Engineer: A lone tyrosine sits among the charged and hydrophobic side chains of a mostly helical site on our target, a Bacillaceae hydrolase or possibly one domain of it.

The target sequence is: MERYTYYVTMETGQIHREPFDEQVKYYEVLASEHEIHEIERLFEELHNTEYSPDAYTSPLNEKKTQEHRNKQQLILDKIFVSIYELGTEPTKEEIRTMNGLNQRV

The binder is a nanobody, starting from: QLQLVESGGGLVQPGGSLRLSCEASGFTVSDYRMYWYRQAPGKQRELVAFITRQDVTWYADSVKGRFTISRDNAKNTVYLQMNSLRPEDTAIYYCVTSEIRGETATDYWGKGTPVTVSS

Co-folded model of the target and the binder:
């Protein structure tokens, strides 16, 4: 299984083979194409929750609003777990020190 | 059907230890990423630790060095060993996993086990 270096940005959910913007924070991972597609699916899932009708739930439905935020939180955690698992040692160390999955935005 | 059952919570004094257990049924714990979350009353849930299928572990900074996640495949159980407990560790602790079937991911949560750290 061939593995390549990829650069993952949380800000846009984009994954690149080369860094292209010095002002954008990247996480460097070593991954197969299949592993990258799994991360892309998680970003797509996250994007879908941002546009879901639950995002517009009124204050009168606090339970649905919290469930929506909890769902988004879990998806973000899955993305960071993938980046951590596949990350180069500098990437892993950075995530270890950021307190990180609970404060990533 | 997938089920996760947490146990081992209780009341403990600061500096004490507890070991939480998460027994799984309907799947093999070594085939999934396994997560421990906690939630104190009125607070957001927070990820405490995870273990991947390749035994890669991670810990929140607030628990690093004090907590250890592990897996016993023979018992199909994930553990969270909690040492040097502090009052801020007081929360309900949840075991979590996720399963992907085709294009759909399904999240599984246990009922939670309460931990109280108090003098």
């Amino acid at each position: 299984m061939e593995r390549y270096t990829y650069y993952v940005t949380m800000e846009t959910g984009q994954i690149h083979r080369e860094p292209f913007d010095e002002q954008v924070k990247y996480y460097e991972v070593l991954a197969s194409e299949h592993e990258i597609h799994e991360i892309e699916r998680l970003f797509e899932e996250l994007h879908n929750t941002e546009y879901s009708p639950d995002a517009y739930t009124s204050p009168l439905n606090e339970k649905k609003t919290q469930e929506h935020r909890n769902k988004q939180q879990l998806i973000l955690d899955k993305i960071f777990v993938s980046i951590y698992e596949l990350g180069t040692e500098p990437t892993k160390e950075e995530i270890r020190t950021m307190n990180g999955l609970n404060q990533r935005v | 059907q997938l089920q996760l059952v947490e146990s081992g919570g209780g009341l403990v004094q600061p500096g004490g230890s507890l070991r939480l257990s998460c027994e799984a049924s309907g799947f093999t714990v070594s085939d999934y990423r396994m997560y421990w979350y906690r939630q104190a009353p009125g607070k957001q849930r927070e990820l405490v630790a995870f273990i991947t299928r390749q035994d890669v572990t991670w810990y929140a900074d607030s628990v690093k060095g004090r907590f250890t996640i592990s897996r016993d495949n023979a018992k199909n159980t994930v553990y969270l060993q909690m040492n040097s407990l502090r009052p801020e560790d007081t929360a309900i602790y949840y075991c979590v996993t996720s399963e992907i079937r085709g294009e759909t991911a399904t999240d599984y949560w246990g009922k939670g086990t309460p931990v109280t750290v108090s003098s």

Analyst: That is the target's Tyr84, with each chain numbered sequentially and no antibody scheme applied. Every structure here is computed, and each effect comes from comparing predicted interfaces, not from measurement.

Engineer: The starting design is our incumbent, the best so far, and all swaps are in the binder. What does p.Trp58Gln do in CDR2?

Analyst: It is predicted to be very harmful. Trp58 rests against the target's Leu101, while the mutant has no reliably modelled position on the target. A smaller, polar amide probably cannot replace the broad indole surface.

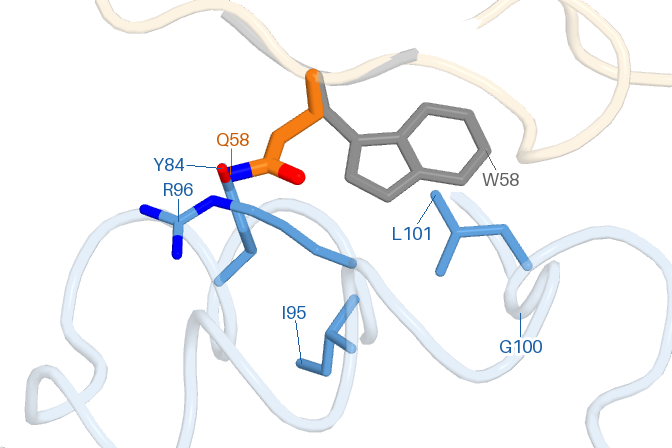
The p.Trp58Gln mutant is overlaid on the incumbent's pose, with the old side chain gray, the new one orange, and target residues including Tyr84 and Leu101 blue. These views use one predicted model apiece and draw its polar contacts as dashes; the text counts only contacts that most of the models share.

Engineer: What about p.Gln54Leu with p.Glu103Arg?

Analyst: The pair is predicted to do great harm. Gln54 in CDR2 touches target Glu85, and Glu103 in CDR3 forms a salt bridge with target Arg41. The mutant has no dependable pose. Arginine facing arginine could repel, but neither swap is isolated.

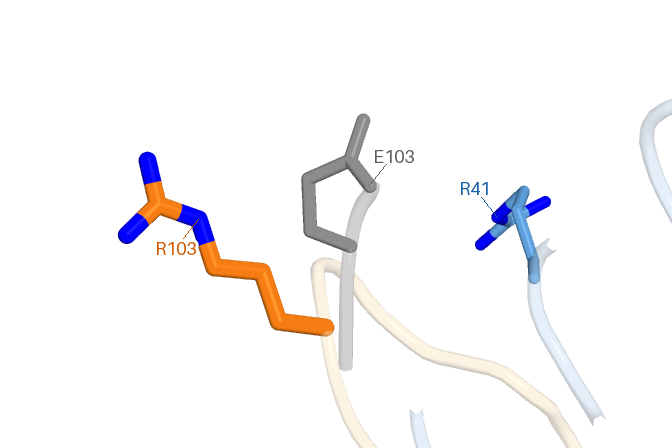
The p.Glu103Arg swap appears with target Arg41, superimposed on the incumbent's pose.

Engineer: And p.Arg33His with p.Gly102Ala?

Analyst: Together they are predicted to be harmless, with no real gain, so the incumbent stays. Arg33 in CDR1 touches target Val81 and Ser82, hydrogen bonds to that serine and forms a salt bridge with target Glu85. Histidine keeps the Val81 contact and both touches and hydrogen bonds to Glu85. In CDR3, Ala102 loses glycine's backbone hydrogen bond to target Arg41. The new contacts may offset the losses.

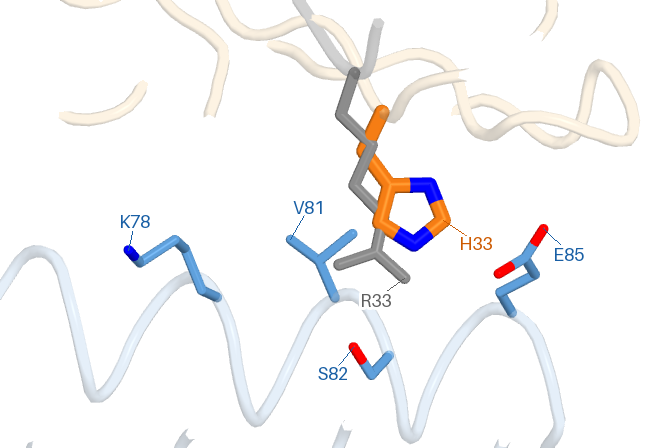
The p.Arg33His swap is shown with target Lys78, Val81, Ser82 and Glu85.

Engineer: How does p.Phe50Tyr fare?

Analyst: It is predicted to be harmful. Phe50 in CDR2 lies against target Val81 and Tyr84, and with tyrosine the binder's placement becomes uncertain. The only addition is a hydroxyl, which may lack room or a polar partner on this hydrophobic patch.

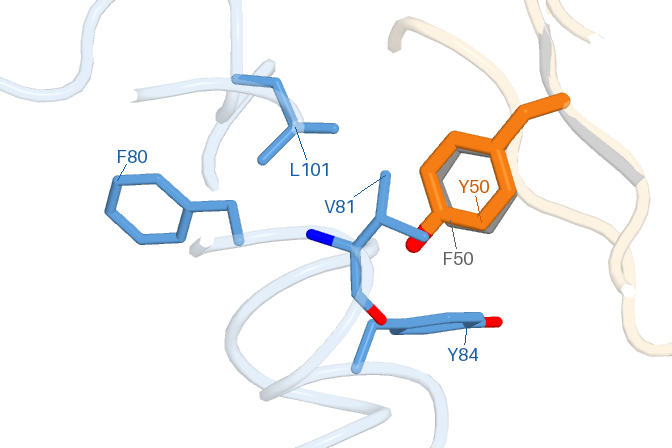
Target Phe80, Val81, Tyr84 and Leu101 accompany p.Phe50Tyr, overlaid on the incumbent's pose.

Engineer: What happens with p.Trp58Asn?

Analyst: The prediction is strongly harmful. Tryptophan's contact with target Leu101 gives way to a complex too uncertain to describe. Like glutamine, asparagine is polar and offers much less surface, which plausibly explains both results.

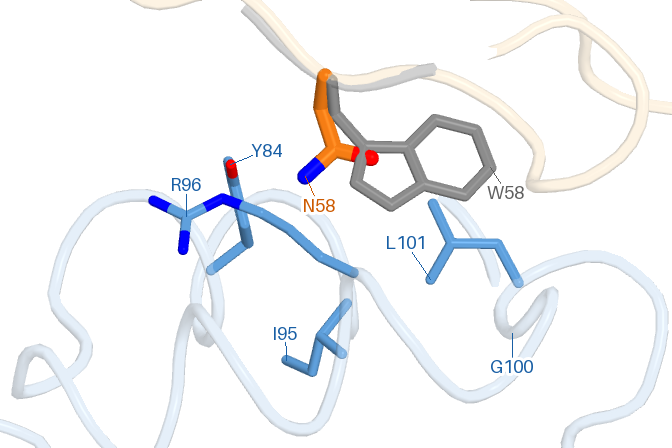
The p.Trp58Asn mutant is laid onto the incumbent's pose near target Tyr84, Ile95, Arg96 and Leu101.

Engineer: Next door in CDR2, what about p.Thr57Ile?

Analyst: That swap is predicted to be helpful, and the mutant becomes the incumbent. Thr57 makes a backbone hydrogen bond to target Tyr84, whereas Ile57 only grazes that residue. Isoleucine keeps threonine's branching and is more hydrophobic, but the contacts do not explain the gain.

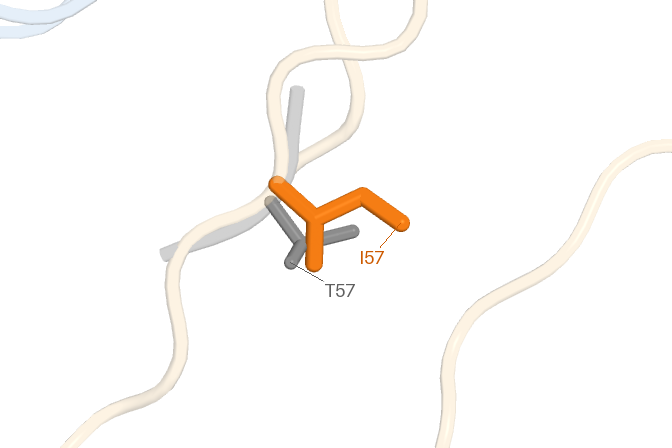
The p.Thr57Ile swap is shown with no target residue close enough to draw.

Engineer: With Ile57 carried forward, what does p.Arg33Lys do?

Analyst: It comes out as harmful in the prediction. The binder takes a different pose, and Lys33 hydrogen bonds to target Asn99 in place of arginine's contacts with target Val81, Ser82 and Glu85. Positive charge alone seems insufficient to hold this position against the helix.

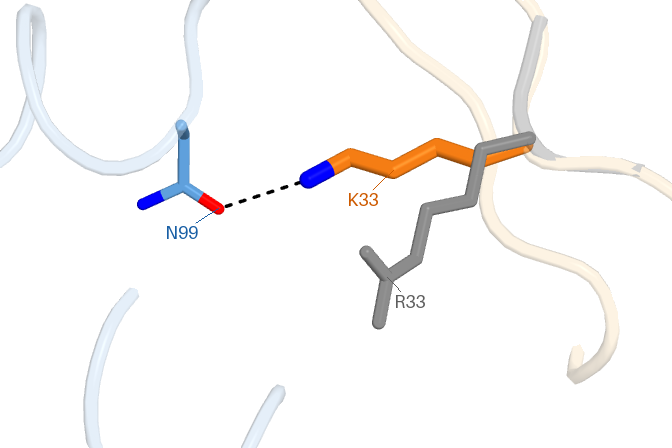
The p.Arg33Lys swap appears with target Asn99, the old binder laid onto the new pose.

Engineer: Suppose we combine p.Thr52His and p.Arg53Leu in CDR2.

Analyst: That is predicted to be very harmful. In the incumbent, Thr52 touches and hydrogen bonds to target Glu85, while Arg53 brushes target Glu38 and Glu85. No trustworthy arrangement emerges for the mutant. Crowding by the histidine ring or loss of a positive charge near two acids could be responsible.

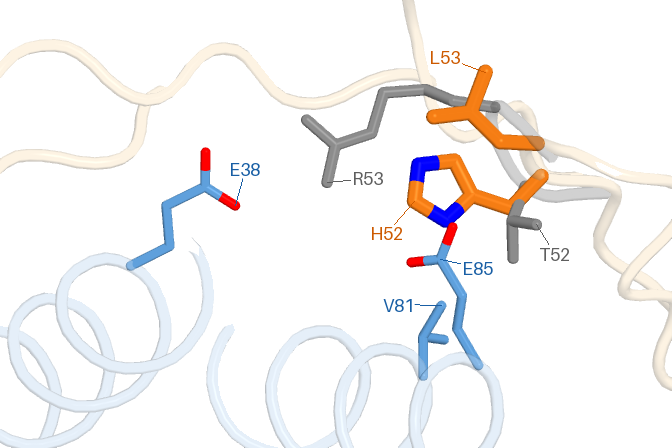
Both p.Thr52His and p.Arg53Leu are overlaid on the incumbent's pose beside target Glu38, Val81 and Glu85.

Engineer: How about p.Arg33Tyr?

Analyst: Tyrosine is predicted to be harmful there. It still meets target Val81, but loses target Ser82 and trades the salt bridge with target Glu85 for a hydrogen bond. Those losses may matter, though histidine makes a similar trade in a harmless double mutant, so the larger ring's fit could also count.

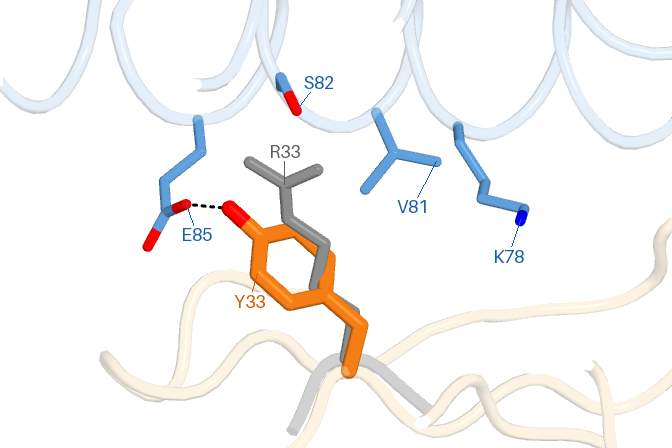
Target Lys78, Val81, Ser82 and Glu85 are drawn around p.Arg33Tyr.

Engineer: What comes of p.Trp58Phe together with p.Asp107Glu?

Analyst: Severe harm is predicted. In this incumbent Trp58 leans on target Tyr84, and Asp107 in CDR3 touches target Leu74 and forms a salt bridge with target Lys78. The mutant cannot be placed with confidence. Both swaps preserve chemical class, so size or reach probably matters at one position or both.

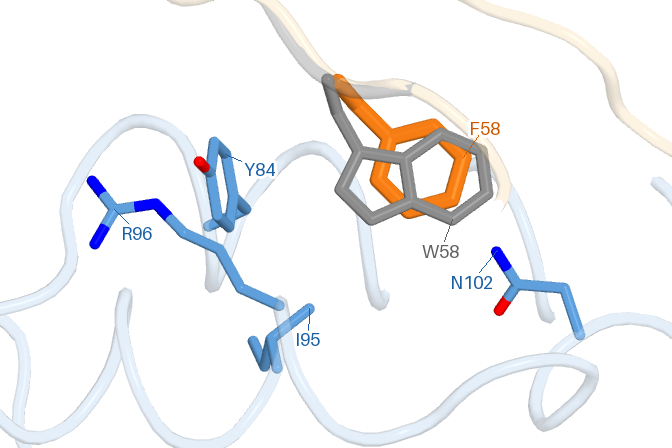
The p.Trp58Phe swap is superimposed on the incumbent's pose with target Tyr84, Ile95, Arg96 and Asn102.

Engineer: And p.Ile100Trp in CDR3?

Analyst: It is predicted to be highly harmful. Ile100 only skims target Arg41, yet tryptophan leaves the complex without a convincing pose. A light contact need not mean spare room, and the indole may crowd the target or reshape the loop.

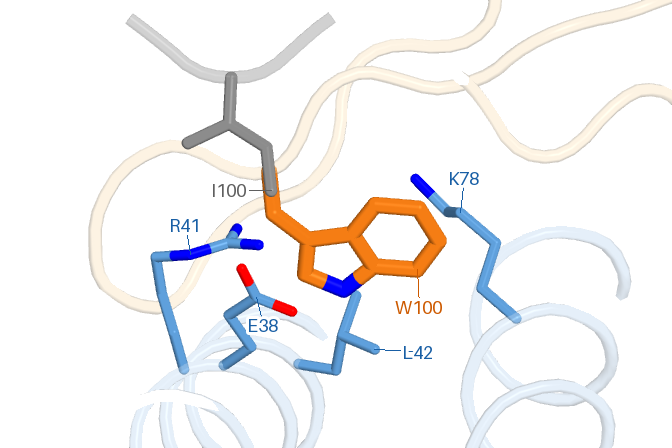
The p.Ile100Trp mutant is overlaid on the incumbent's pose near target Glu38, Arg41, Leu42 and Lys78.

Engineer: What does p.Thr52Val do?

Analyst: The predicted effect is very harmful. Thr52 sits against target Glu85 and hydrogen bonds to it, while the valine mutant has no reliable placement. Valine has nearly the same shape, with a methyl replacing the hydroxyl, which suggests that polarity matters beside this acid.

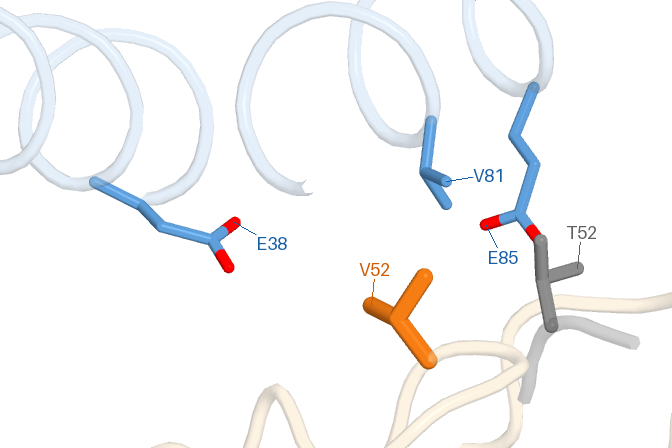
The p.Thr52Val swap is shown with target Glu38, Val81 and Glu85.

Engineer: What about p.Asp107Pro?

Analyst: Proline is predicted to be very harmful. Aspartate engages target Leu74 and Lys78, but the mutant's contacts cannot be assigned with confidence. Proline removes the charge needed for the salt bridge and restricts the backbone, and either could account for the result.

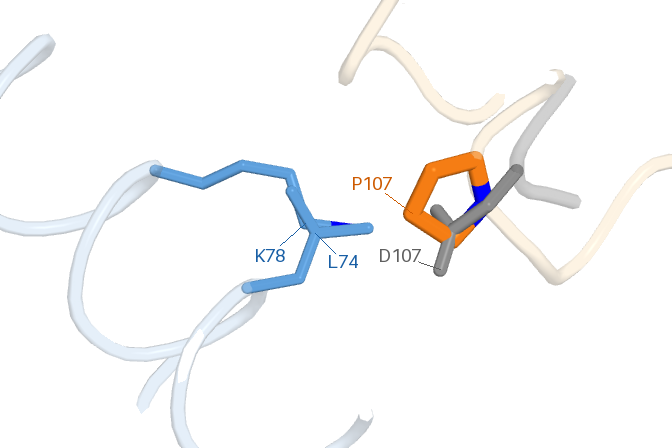
Target Leu74 and Lys78 are drawn with p.Asp107Pro, laid onto the incumbent's pose.

Engineer: How does p.Phe50Trp compare with the incumbent?

Analyst: It is predicted to do major harm. Phenylalanine's fit against target Val81 and Tyr84 is replaced by an uncertain pose. Since tyrosine is also disfavored, being aromatic seems not to be enough, and space may be tight.

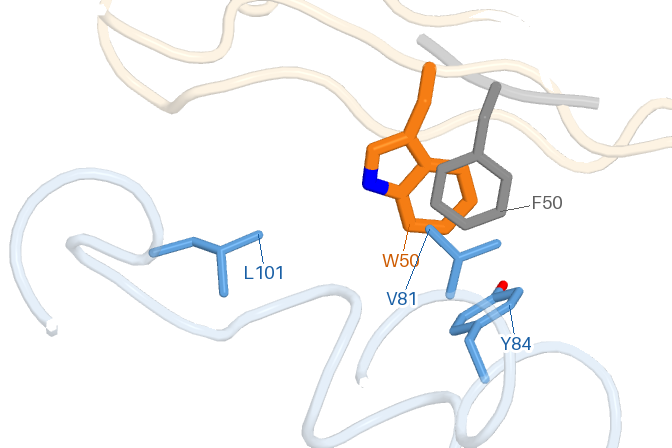
The p.Phe50Trp swap appears beside target Val81, Tyr84 and Leu101.

Engineer: And p.Phe50Leu with p.Ala105Phe?

Analyst: This combination is predicted to be very harmful. Phe50 covers target Val81 and Tyr84, Ala105 in CDR3 just reaches target Glu45, and the mutant has no clear binding arrangement. Leucine may cover too little, or the new ring may intrude near the acid. The two effects cannot be separated.

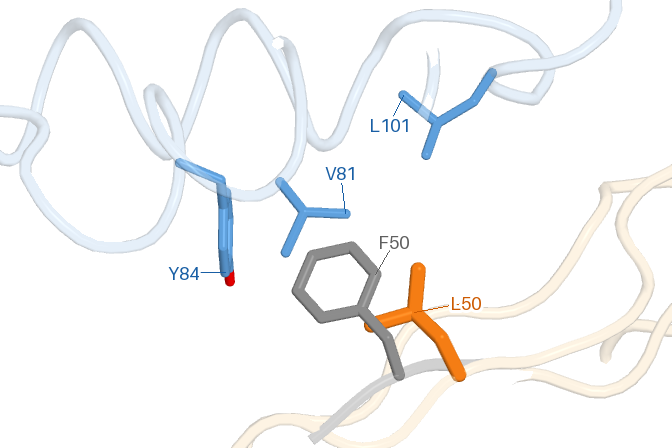
Target Val81, Tyr84 and Leu101 are shown around p.Phe50Leu.

Engineer: What happens with p.Tyr35Trp plus p.Ile100Val?

Analyst: They are predicted to be harmful together. In CDR1, Trp35 keeps tyrosine's contact with target Val81 and adds target Lys78. Val100 grazes target Arg41, as isoleucine does, and also target Glu38. Elsewhere, binder Arg45 meets target Asn70 and binder Ile57 gains a backbone hydrogen bond to target Tyr84, but binder Thr52 loses its hydrogen bond to target Glu85. Added contacts do not guarantee improvement, and these give no clear cause for the decline.

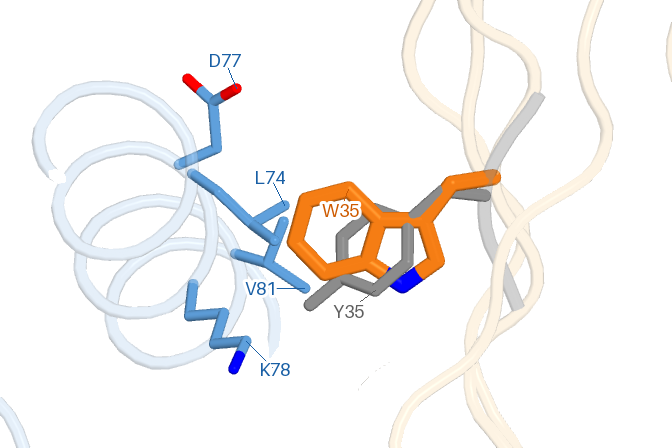
The p.Tyr35Trp swap is drawn with target Leu74, Asp77, Lys78 and Val81.

Engineer: What about p.Tyr35Leu plus p.Val56Thr?

Analyst: The pair is predicted to be helpful, so both join Ile57 in the incumbent. Leu35 has only a glancing contact with target Val81, where tyrosine rests more fully. In CDR2, Val56 lies against target Tyr84 and Glu85, whereas Thr56 meets target Lys92. Contacts around Glu85 also shift: binder Arg33 now presses against it, binder Arg53 gains a salt bridge and a backbone hydrogen bond to it, and binder Thr52 loses its hydrogen bond. That rearrangement may explain the gain, though neither swap can be credited alone. It also suggests that Thr52 matters for more than that bond.

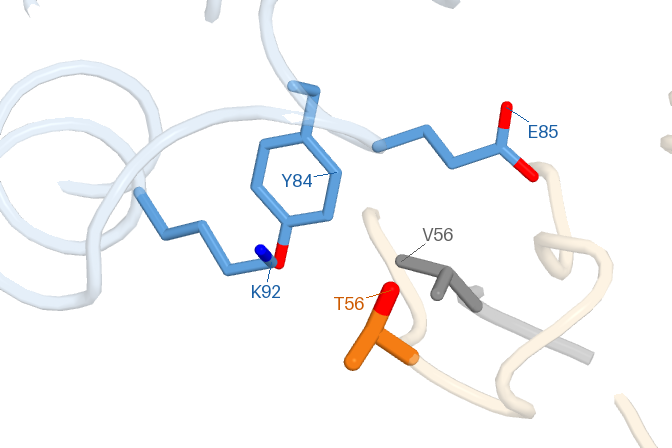
The p.Val56Thr swap is shown with target Tyr84, Glu85 and Lys92.

Engineer: On that incumbent, what do p.Gln54Leu and p.Trp58Asn do?

Analyst: They are predicted to be very harmful. Gln54 touches target Glu85, Trp58 now lies against target Phe80 and Tyr84, and the mutant lacks a credible pose. Asn58 alone is strongly disfavored in the starting design, so it may suffice here, while the effect of Leu54 remains unknown.

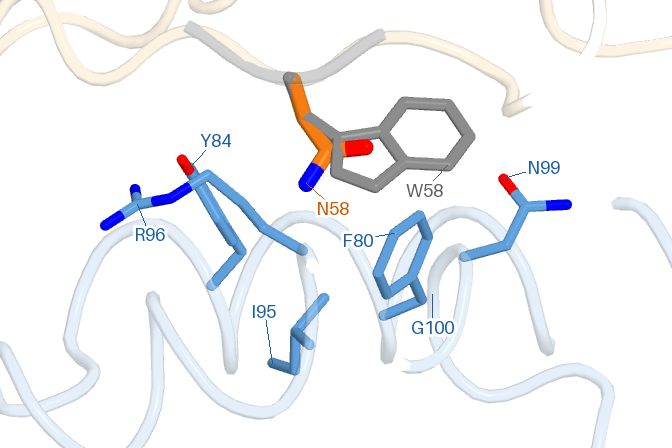
The p.Trp58Asn swap is overlaid on the incumbent's pose near target Phe80, Tyr84, Ile95 and Arg96.

Engineer: Which design ranks highest overall?

Analyst: The one carrying p.Tyr35Leu, p.Val56Thr and p.Thr57Ile. It is predicted to be far better than the start, with moderate confidence in its modelled interface.

Its sequence is: QLQLVESGGGLVQPGGSLRLSCEASGFTVSDYRMLWYRQAPGKQRELVAFITRQDTIWYADSVKGRFTISRDNAKNTVYLQMNSLRPEDTAIYYCVTSEIRGETATDYWGKGTPVTVSS

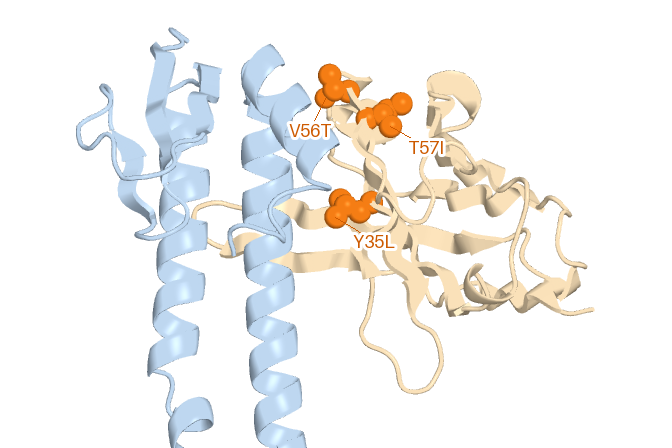
The whole final complex shows the target in pale blue, the binder in pale orange, and side chains that differ from the start as orange spheres.

Engineer: So what does this target want from a binder?

Analyst: The predictions favor hydrophobic cover over the target's Phe80, Val81 and Tyr84, supplied by binder Phe50 and Trp58 with framework Leu47. Beside that patch, they favor polar and positive partners for target Glu85: binder Arg33, Thr52, Arg53 and Gln54. Histidine at binder position 33 is tolerated in one paired swap.

Further out, binder Asp107 pairs with target Lys78, and binder Glu103 meets target Arg41. The framework also takes part, with binder Tyr37 hydrogen bonding to target Asp77, though no mutant probes it. Isoleucine is favored at binder position 57, and Leu35 with Thr56 as a pair.

In the binder, the predictions argue against small polar residues at 58, larger rings at 50, valine at 52, lysine or tyrosine at 33, tryptophan at 100 and proline at 107. They favor keeping the central aromatics and charged partners while adjusting the positions next to them.